Designing an antibody Fv against a bacterial DUF4160 domain-containing protein

Target, a bacterial DUF4160 domain-containing protein: MVQISWFYGIKISMFYDEHLPPHFHVEYGEYHAIVDIQKAVIIKGQLPKKQASLVIAWTFLHQDELMDNWHNAYHKKELFKIDPLR

Starting Fv, with heavy chain (HC) and light chain (LC) each numbered sequentially: VH: EVQLVESGGGLVQPGGSLRLSCAASGFRLSFKHMNWVRQAPGKGLEWVGEIKTFQGEVTTHYAESVKGRFTISRDDSKNSLYLQMNSLKTEDTAVYYCARSEFRVGNYGLVLIGFDPWGQGTTVTVSS VL: DIVMTQTPLSLSVTPGQPASISCKSSQSLVDDDGNTYLNWVLQKPGQSPQRLIYEVSNRDSGVPDRFSGSGSGTDFTLKISRVEAEDVGVYYCMQLLGLPTFGQGTKLEIK

Predicted complex (target, then binder):
């Protein structure tokens, strides 16, 4: 797994294993979630309400970049960092 | 460069139909909230409708003046937005713009901050 | 629908002089989280609309600082401290709290 962003204690990571649908991992303290990139929704796990809202909003803003990183992971290319929330 | 280009405008008789297209470049249109806005000759701007993804589902909303007659759709493979206009009336005569909703992240999620970019517009004339 | 009312509808200004445009909404544009959904949009002659100011007072990228927005609740103002020839066009206030609606527009001309 490669960390592609971090903000407000929320860690965003993506793996090289290419299981559909396109997704990324989120860690916040003890919480872990998986987010579907194309739908911008949590599909596995959970986050506290505020962190879930911030992650979903961040996903919406960066869907193009997230999909590009997913395709890079599929082709075994280096993943790039995506701008955090400020 | 992010761009929107409308096409498909023309002259049509009352009761007729027309389909407008809006081609997007520089971003994936299917990930964005998109709008149609029109401007009748010599008049102000009027929002027509929107298409967006909400909770993983595609949704649309329309102004009352066009509801039931106009349908917004998109084609992800062509990165294009469409406005299907049926049962056209003379008051539908306007320049039609597509526009992308823009957001910032607030303390509690997304905050809509306007439309950027706008396309250059396509002219629809409904006349006998 | 939220009704947006602009005054004046037409403005003729000597270059270098200030201009002021009022916009009033039929209801508050503030949501439960304190965000205010008021934009100003400029349409220059022969051009598409372009965002000028968002969230009452934030200038869009490339907008000169002679443009300023202010107001709260239902009453909003756009000011141009020194009008230049390039400022001609139609100015619209726009609300985004509900289904988007625009003011009637204010046409700014140089005399």
């Amino acid at each position: 797994m490669v960390q592609i962003s971090w903000f407000y204690g929320i860690k965003i990571s993506m793996f090289y294993d290419e299981h559909l649908p396109p997704h990324f991992h989120v860690e916040y303290g003890e919480y872990h979630a998986i987010v579907d990139i194309q739908k911008a929704v949590i599909i596995k796990g959970q986050l506290p309400k505020k962190q879930a809202s911030l992650v979903i909003a961040w996903t919406f803003l960066h869907q193009d970049e997230l999909m590009d990183n997913w395709h890079n992971a599929y082709h075994k290319k280096e993943l790039f960092k995506i701008d955090p929330l400020r | 460069e992010v761009q929107l280009v409308e096409s498909g405008g023309g002259l049509v008789q009352p009761g007729g139909s027309l389909r407008l297209s809006c081609a997007a470049s520089g971003f994936r249109l299917s990930f964005k909230h998109m709008n149609w806005v029109r401007q009748a000759p010599g008049k102000g701007l009027e929002w027509v409708g929107e298409i967006k993804t909400f909770q993983g589902e595609v949704t649309t909303h329309y102004a009352e003046s066009v509801k039931g007659r106009f349908t917004i759709s998109r084609d992800d493979s062509k990165n294009s937005l469409y406005l299907q206009m049926n049962s056209l009336k003379t008051e539908d005569t306007a320049v039609y713009y597509c526009a992308r909703s823009e957001f910032r992240v607030g303390n509690y999620g997304l905050v809509l901050i306007g439309f950027d970019p706008w396309g250059q517009g396509t002219t629809v004339t409904v006349s006998s | 629908d939220i009704v947006m009312t602009q005054t004046p509808l037409s403005l003729s200004v000597t270059p270098g002089q200030p201009a002021s445009i009022s916009c009033k909404s039929s209801q508050s544009l503030v949501d439960d989280d304190g965000n205010t959904y008021l934009n100003w949009v400029l349409q220059k002659p022969g051009q598409s609309p372009q965002r000028l100011i968002y969230e009452v007072s934030n200038r869009d990228s490339g907008v000169p600082d002679r443009f300023s927005g202010s107001g709260s609740g239902t009453d909003f103002t756009l000011k141009i401290s020194r009008v230049e020839a390039e400022d001609v066009g139609v100015y619209y206030c726009m609300q985004l709290l509900g289904l988007p609606t625009f003011g009637q527009g204010t046409k700014l001309e140089i005399k």

All structures and binding outcomes here come from a predictive model and have not been measured.

1. What happens when HC L110Y puts a tyrosine in CDR-H3? The mutation is computed to be strongly unfavorable, and the starting design stays. HC Leu110 rests against target Ala57, Phe60 and Leu61, a hydrophobic patch on a helix. With tyrosine, the antibody cannot be placed reliably, perhaps because a larger ring with a polar tip fits this patch poorly.

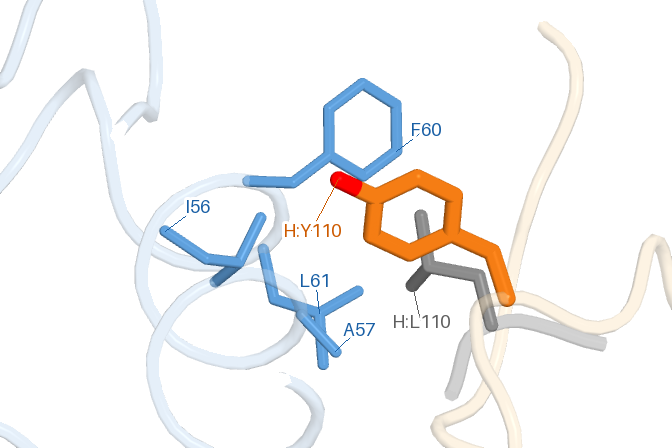
HC L110Y beside target Ile56, Ala57, Phe60 and Leu61, with the old side chain gray, the new one orange and target residues blue. The close-ups each come from a single predicted structure, whose polar contacts are dashed; the description keeps to bonds found in a majority of the models.

2. How does HC F31S in CDR-H1 fare alongside HC G109A in CDR-H3? This pair is computed to be highly unfavorable and is dropped. HC Phe31 lies across target Gln38, Gln63, Asp64 and Met67, while HC Gly109 only grazes target Ser53 and Ala57. The mutant has no dependable binding mode, and by itself cannot show which mutation is responsible.

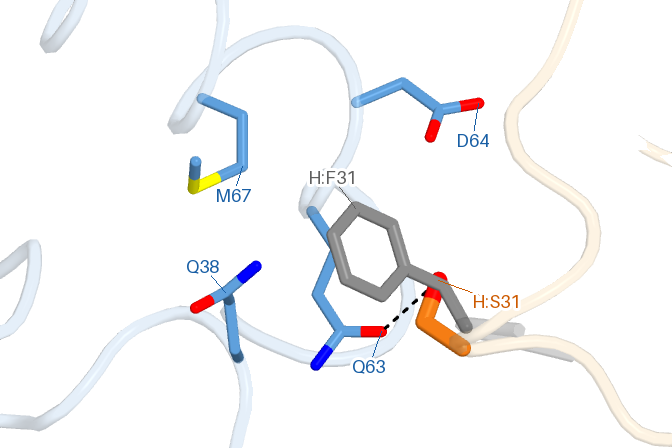
HC F31S with target Gln38, Gln63, Asp64 and Met67.

3. Does it matter if HC T53V trades a hydroxyl for a methyl in CDR-H2? The swap is computed to be roughly neutral, so threonine stays. A glancing contact with target Lys39 gives way to an equally faint one with Phe60. Elsewhere, HC Lys32 gains a salt bridge to target Asp64 and HC Gln55 meets target Val41, without any clear overall benefit.

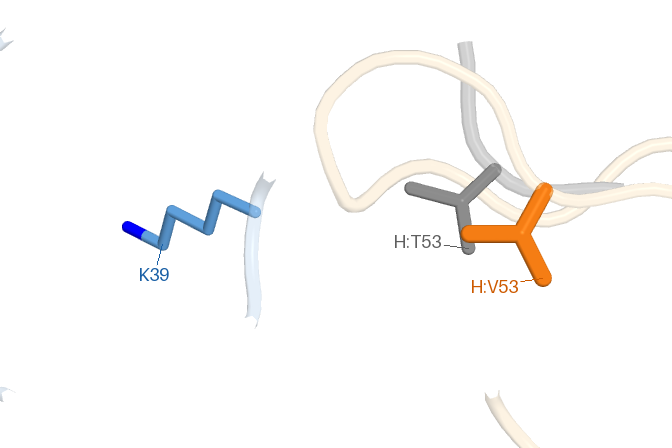
HC T53V near target Lys39.

4. What about HC F31N together with HC L110M? The result is computed to be very unfavorable, and neither mutation is kept. A small amide replaces the ring beside target Met67, and a more flexible chain replaces the leucine on target Phe60. Either could loosen the packing, but no trustworthy complex emerges to inspect.

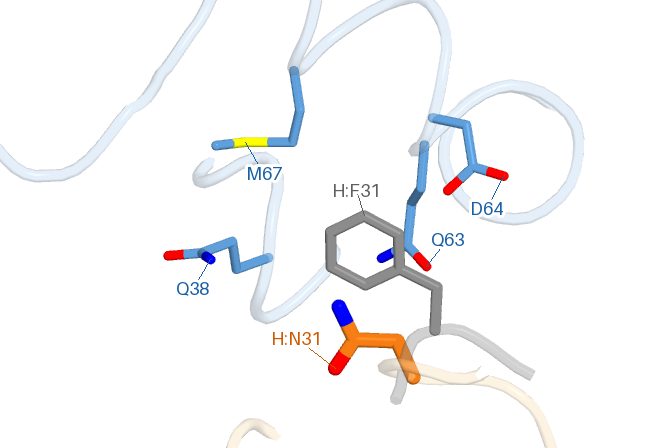
HC F31N with target Gln38, Gln63, Asp64 and Met67.

5. What does HC F31S do alone? It is computed to be strongly unfavorable and is set aside. The model finds no convincing placement, so this mutation would suffice to explain mutant 2. Serine is probably too small and polar to cover the target surface between Gln38 and Met67 as phenylalanine does.

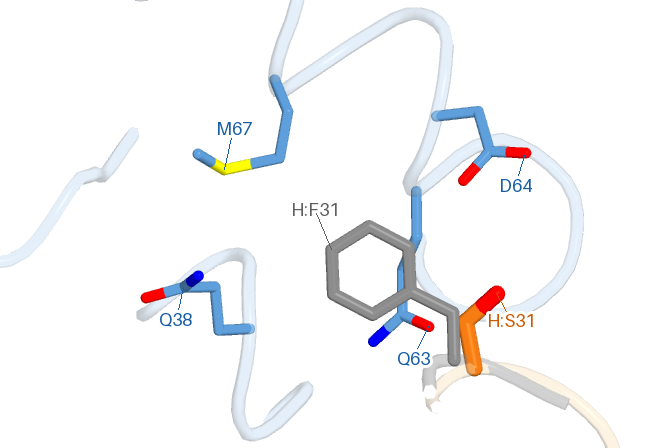
HC F31S beside target Gln38, Gln63, Asp64 and Met67.

6. How does the longer amide of HC F31Q do when paired with HC N107M in CDR-H3? The combination is computed to be highly unfavorable and is discarded. HC Asn107 only brushes target Lys50 and Leu54, and the mutant's contacts are too uncertain to read. Loss of the HC Phe31 ring is a plausible cause, although the methionine may contribute.

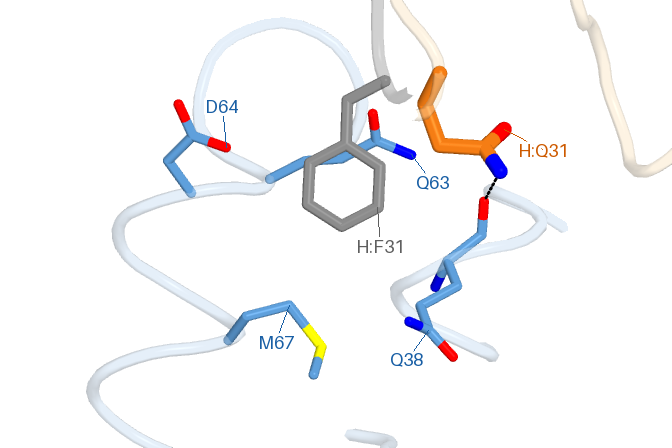
HC F31Q with target Gln38, Gln63, Asp64 and Met67.

7. What if HC F31K brings in a positive charge? Lysine is computed to be very unfavorable, leaving the starting design in place. It might seem a natural partner for target Asp64, yet no reliable complex forms in the model. A nearby opposite charge apparently cannot make up for the broad packing of a ring.

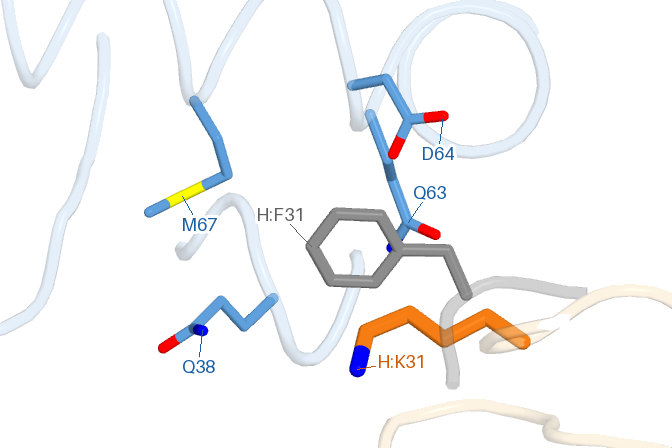
HC F31K with target Gln38, Gln63, Asp64 and Met67.

8. What follows when HC R28Y removes a charge from CDR-H1? The effect is computed to be about neutral, and arginine is retained. HC Arg28 forms salt bridges with target Asp64 and Asp68. Tyrosine preserves the packing and backbone hydrogen bond to Asp64, and hydrogen bonds to Asp68. Meanwhile, HC Lys32 pairs with target Asp64 and HC Gln55 touches target Val41, which may help offset the lost salt bridges.

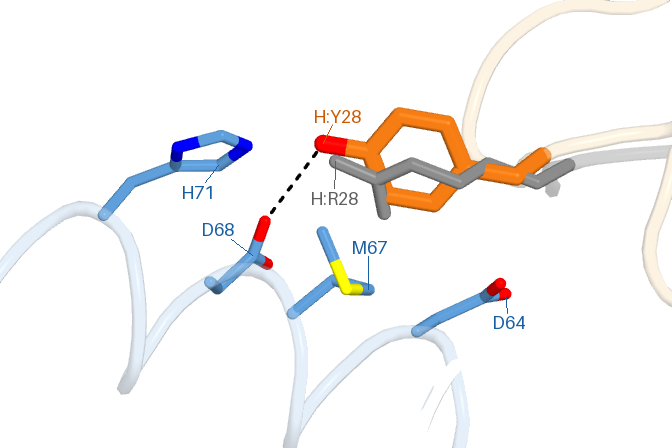
HC R28Y with target Asp64, Met67, Asp68 and His71.

9. How does CDR-H3 respond when HC G109W exchanges the smallest residue for the largest? The mutation is computed to be strongly favorable, and this becomes the best design so far. Where glycine hardly reached the helix, tryptophan lies against target Ser53, Ile56 and Ala57. The small serine and alanine probably leave room for its flat ring. In addition, HC Phe54 meets target Phe60, HC Gln55 hydrogen bonds to the backbone of target Ala40, and the HC Tyr108 backbone bonds to target Ser53, though HC Val105 loses target Leu61.

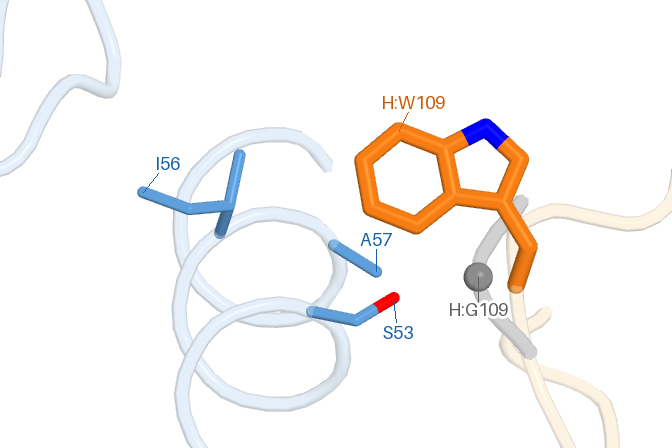
HC G109W with target Ser53, Ile56 and Ala57.

10. On this new background, what do HC F31L and HC W109K do? Together they are computed to be highly unfavorable, so both rings stay. Leucine keeps only target Gln63, and lysine finds no lasting partner. The hydrogen bonds to target Ala40 and Ser53 vanish, and added CDR-H3 packing on target Leu54 and Leu61 does not compensate. Either mutation, or both, could be responsible.

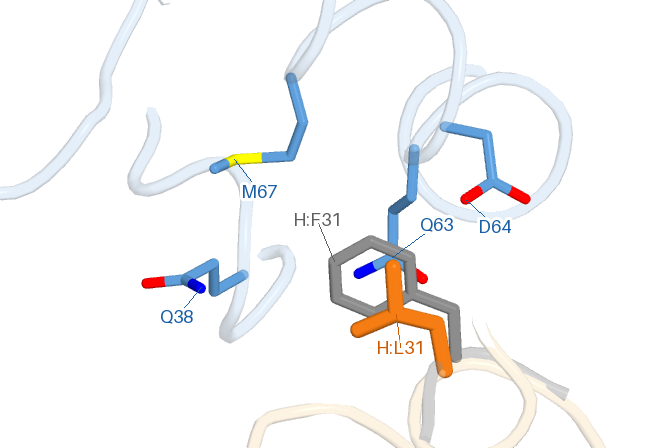
HC F31L with target Gln38, Gln63, Asp64 and Met67.

11. What comes of shortening a CDR-H1 side chain with HC R28N? This is computed to be strongly unfavorable and is not kept. The antibody has no well-defined placement. Since uncharged tyrosine is tolerated in the starting design, lost charge alone is an unlikely explanation. Asparagine may be too short to engage target Asp64 and Asp68 together.

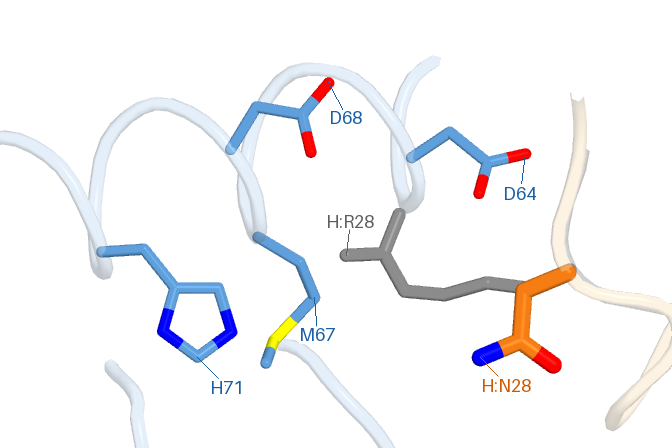
HC R28N laid onto the earlier design's pose, with target Asp64, Met67, Asp68 and His71.

12. How does HC H33F in CDR-H1 combine with HC R104V in CDR-H3? The pair is computed to be favorable, and both join the best design so far. Like histidine, phenylalanine sits against target Phe60, and it may suit that nonpolar ring better. Valine makes no persistent contact where arginine skimmed target Leu61. HC Val105 and HC Leu110 settle onto that leucine, while HC Tyr108 loses its bond to target Ser53. Neither mutation can be credited alone.

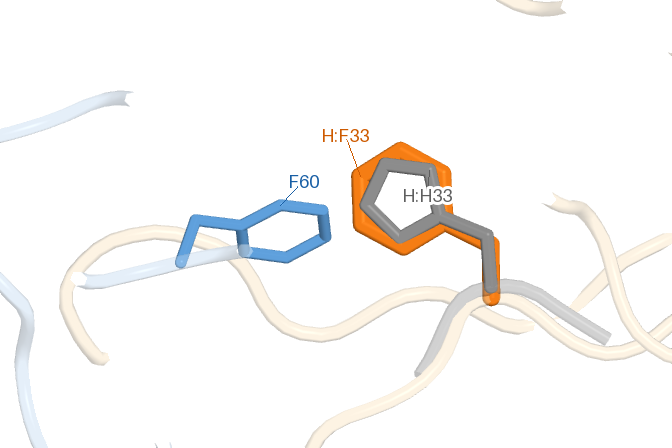
HC H33F beside target Phe60.

13. What is the effect of changing neighbors with HC W109F and HC L110K? This mutant is computed to be very unfavorable and is rejected. Its bound arrangement is uncertain. Lysine would bring a charge onto hydrophobic target Ala57, Phe60 and Leu61, and the smaller ring might cover less of the helix, but these effects cannot be separated.

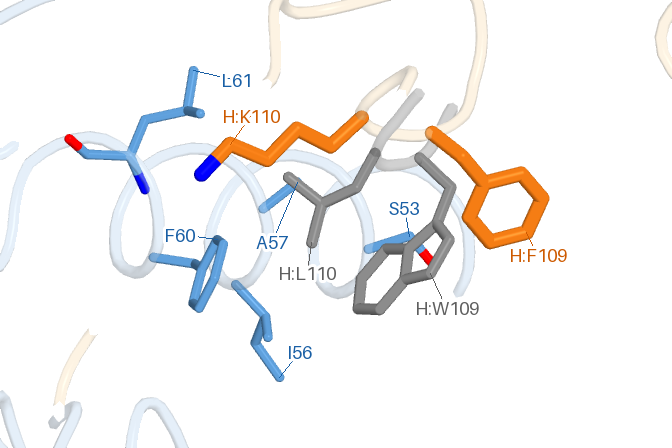
HC L110K and HC W109F laid onto the earlier design's pose, with target Ser53, Ile56, Ala57, Phe60 and Leu61.

14. Does HC G106R in CDR-H3 make a difference? It is computed to be favorable and is carried forward. Neither glycine nor arginine touches the target consistently, so direct contacts do not explain the gain. HC Tyr108 now leans on target Leu54, which suggests that replacing the flexible glycine may adjust the loop's shape.

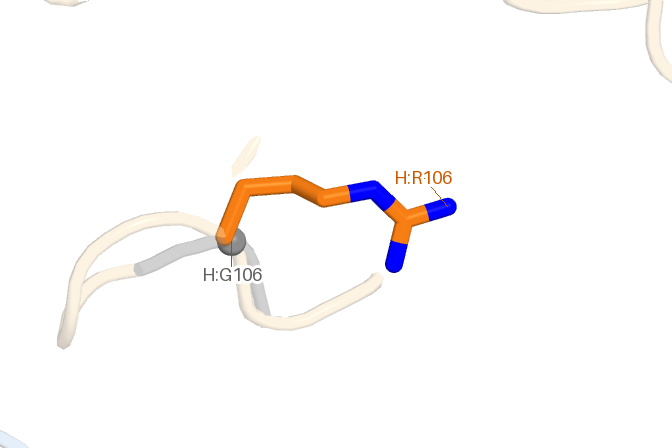
HC G106R, with no target residue close enough to be drawn.

15. What happens when HC F31S is paired with HC Q55W in CDR-H2? The outcome is computed to be strongly unfavorable, and the best design so far stands. No credible complex is predicted. Serine is already damaging alone in mutant 5, so the cost of replacing HC Gln55, which bonds to the target Ala40 backbone and touches Val41, remains unknown.

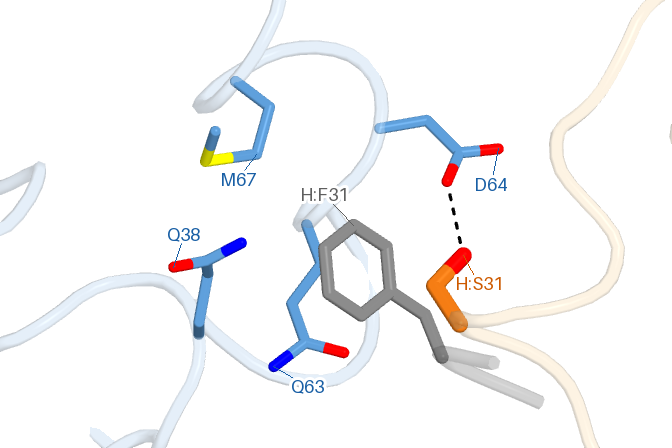
HC F31S near target Gln38, Gln63, Asp64 and Met67.

The best design overall is mutant 14, which carries HC H33F, R104V, G106R and G109W with an unchanged LC. It is computed to be far more favorable than the start, and its interface is predicted with confidence.

Final sequence: VH: EVQLVESGGGLVQPGGSLRLSCAASGFRLSFKFMNWVRQAPGKGLEWVGEIKTFQGEVTTHYAESVKGRFTISRDDSKNSLYLQMNSLKTEDTAVYYCARSEFVVRNYWLVLIGFDPWGQGTTVTVSS VL: DIVMTQTPLSLSVTPGQPASISCKSSQSLVDDDGNTYLNWVLQKPGQSPQRLIYEVSNRDSGVPDRFSGSGSGTDFTLKISRVEAEDVGVYYCMQLLGLPTFGQGTKLEIK

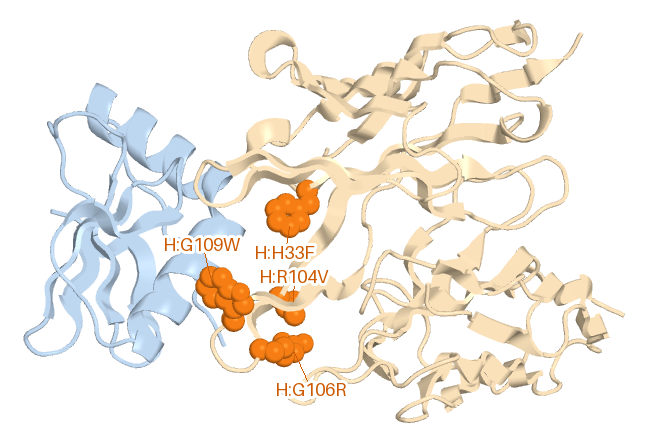
The whole final complex, with the target pale blue, the binder pale orange and side chains that differ from the start as orange spheres.

Against this target, the predictions favor aromatic and aliphatic side chains along the helical surface from Lys50 to Met67. The largest gain comes from tryptophan at HC 109, over target Ser53, Ile56 and Ala57. HC Phe33, Phe54, Phe103 and Leu110 gather around target Phe60, while HC Val105 covers target Leu61 and Leu85, and HC Tyr108 covers target Lys50 and Leu54.

Around target Asp64, the predictions favor phenylalanine at HC 31 and a long hydrogen bond donor, arginine or tyrosine, at HC 28. HC Gln55 adds a polar link to the backbone of target Ala40, and HC Arg106 appears to help indirectly. The predictions argue against serine or lysine at HC 31, asparagine at HC 28 and tyrosine at HC 110. Lysine at HC 109 or 110 also looks risky, although each appears only alongside another mutation.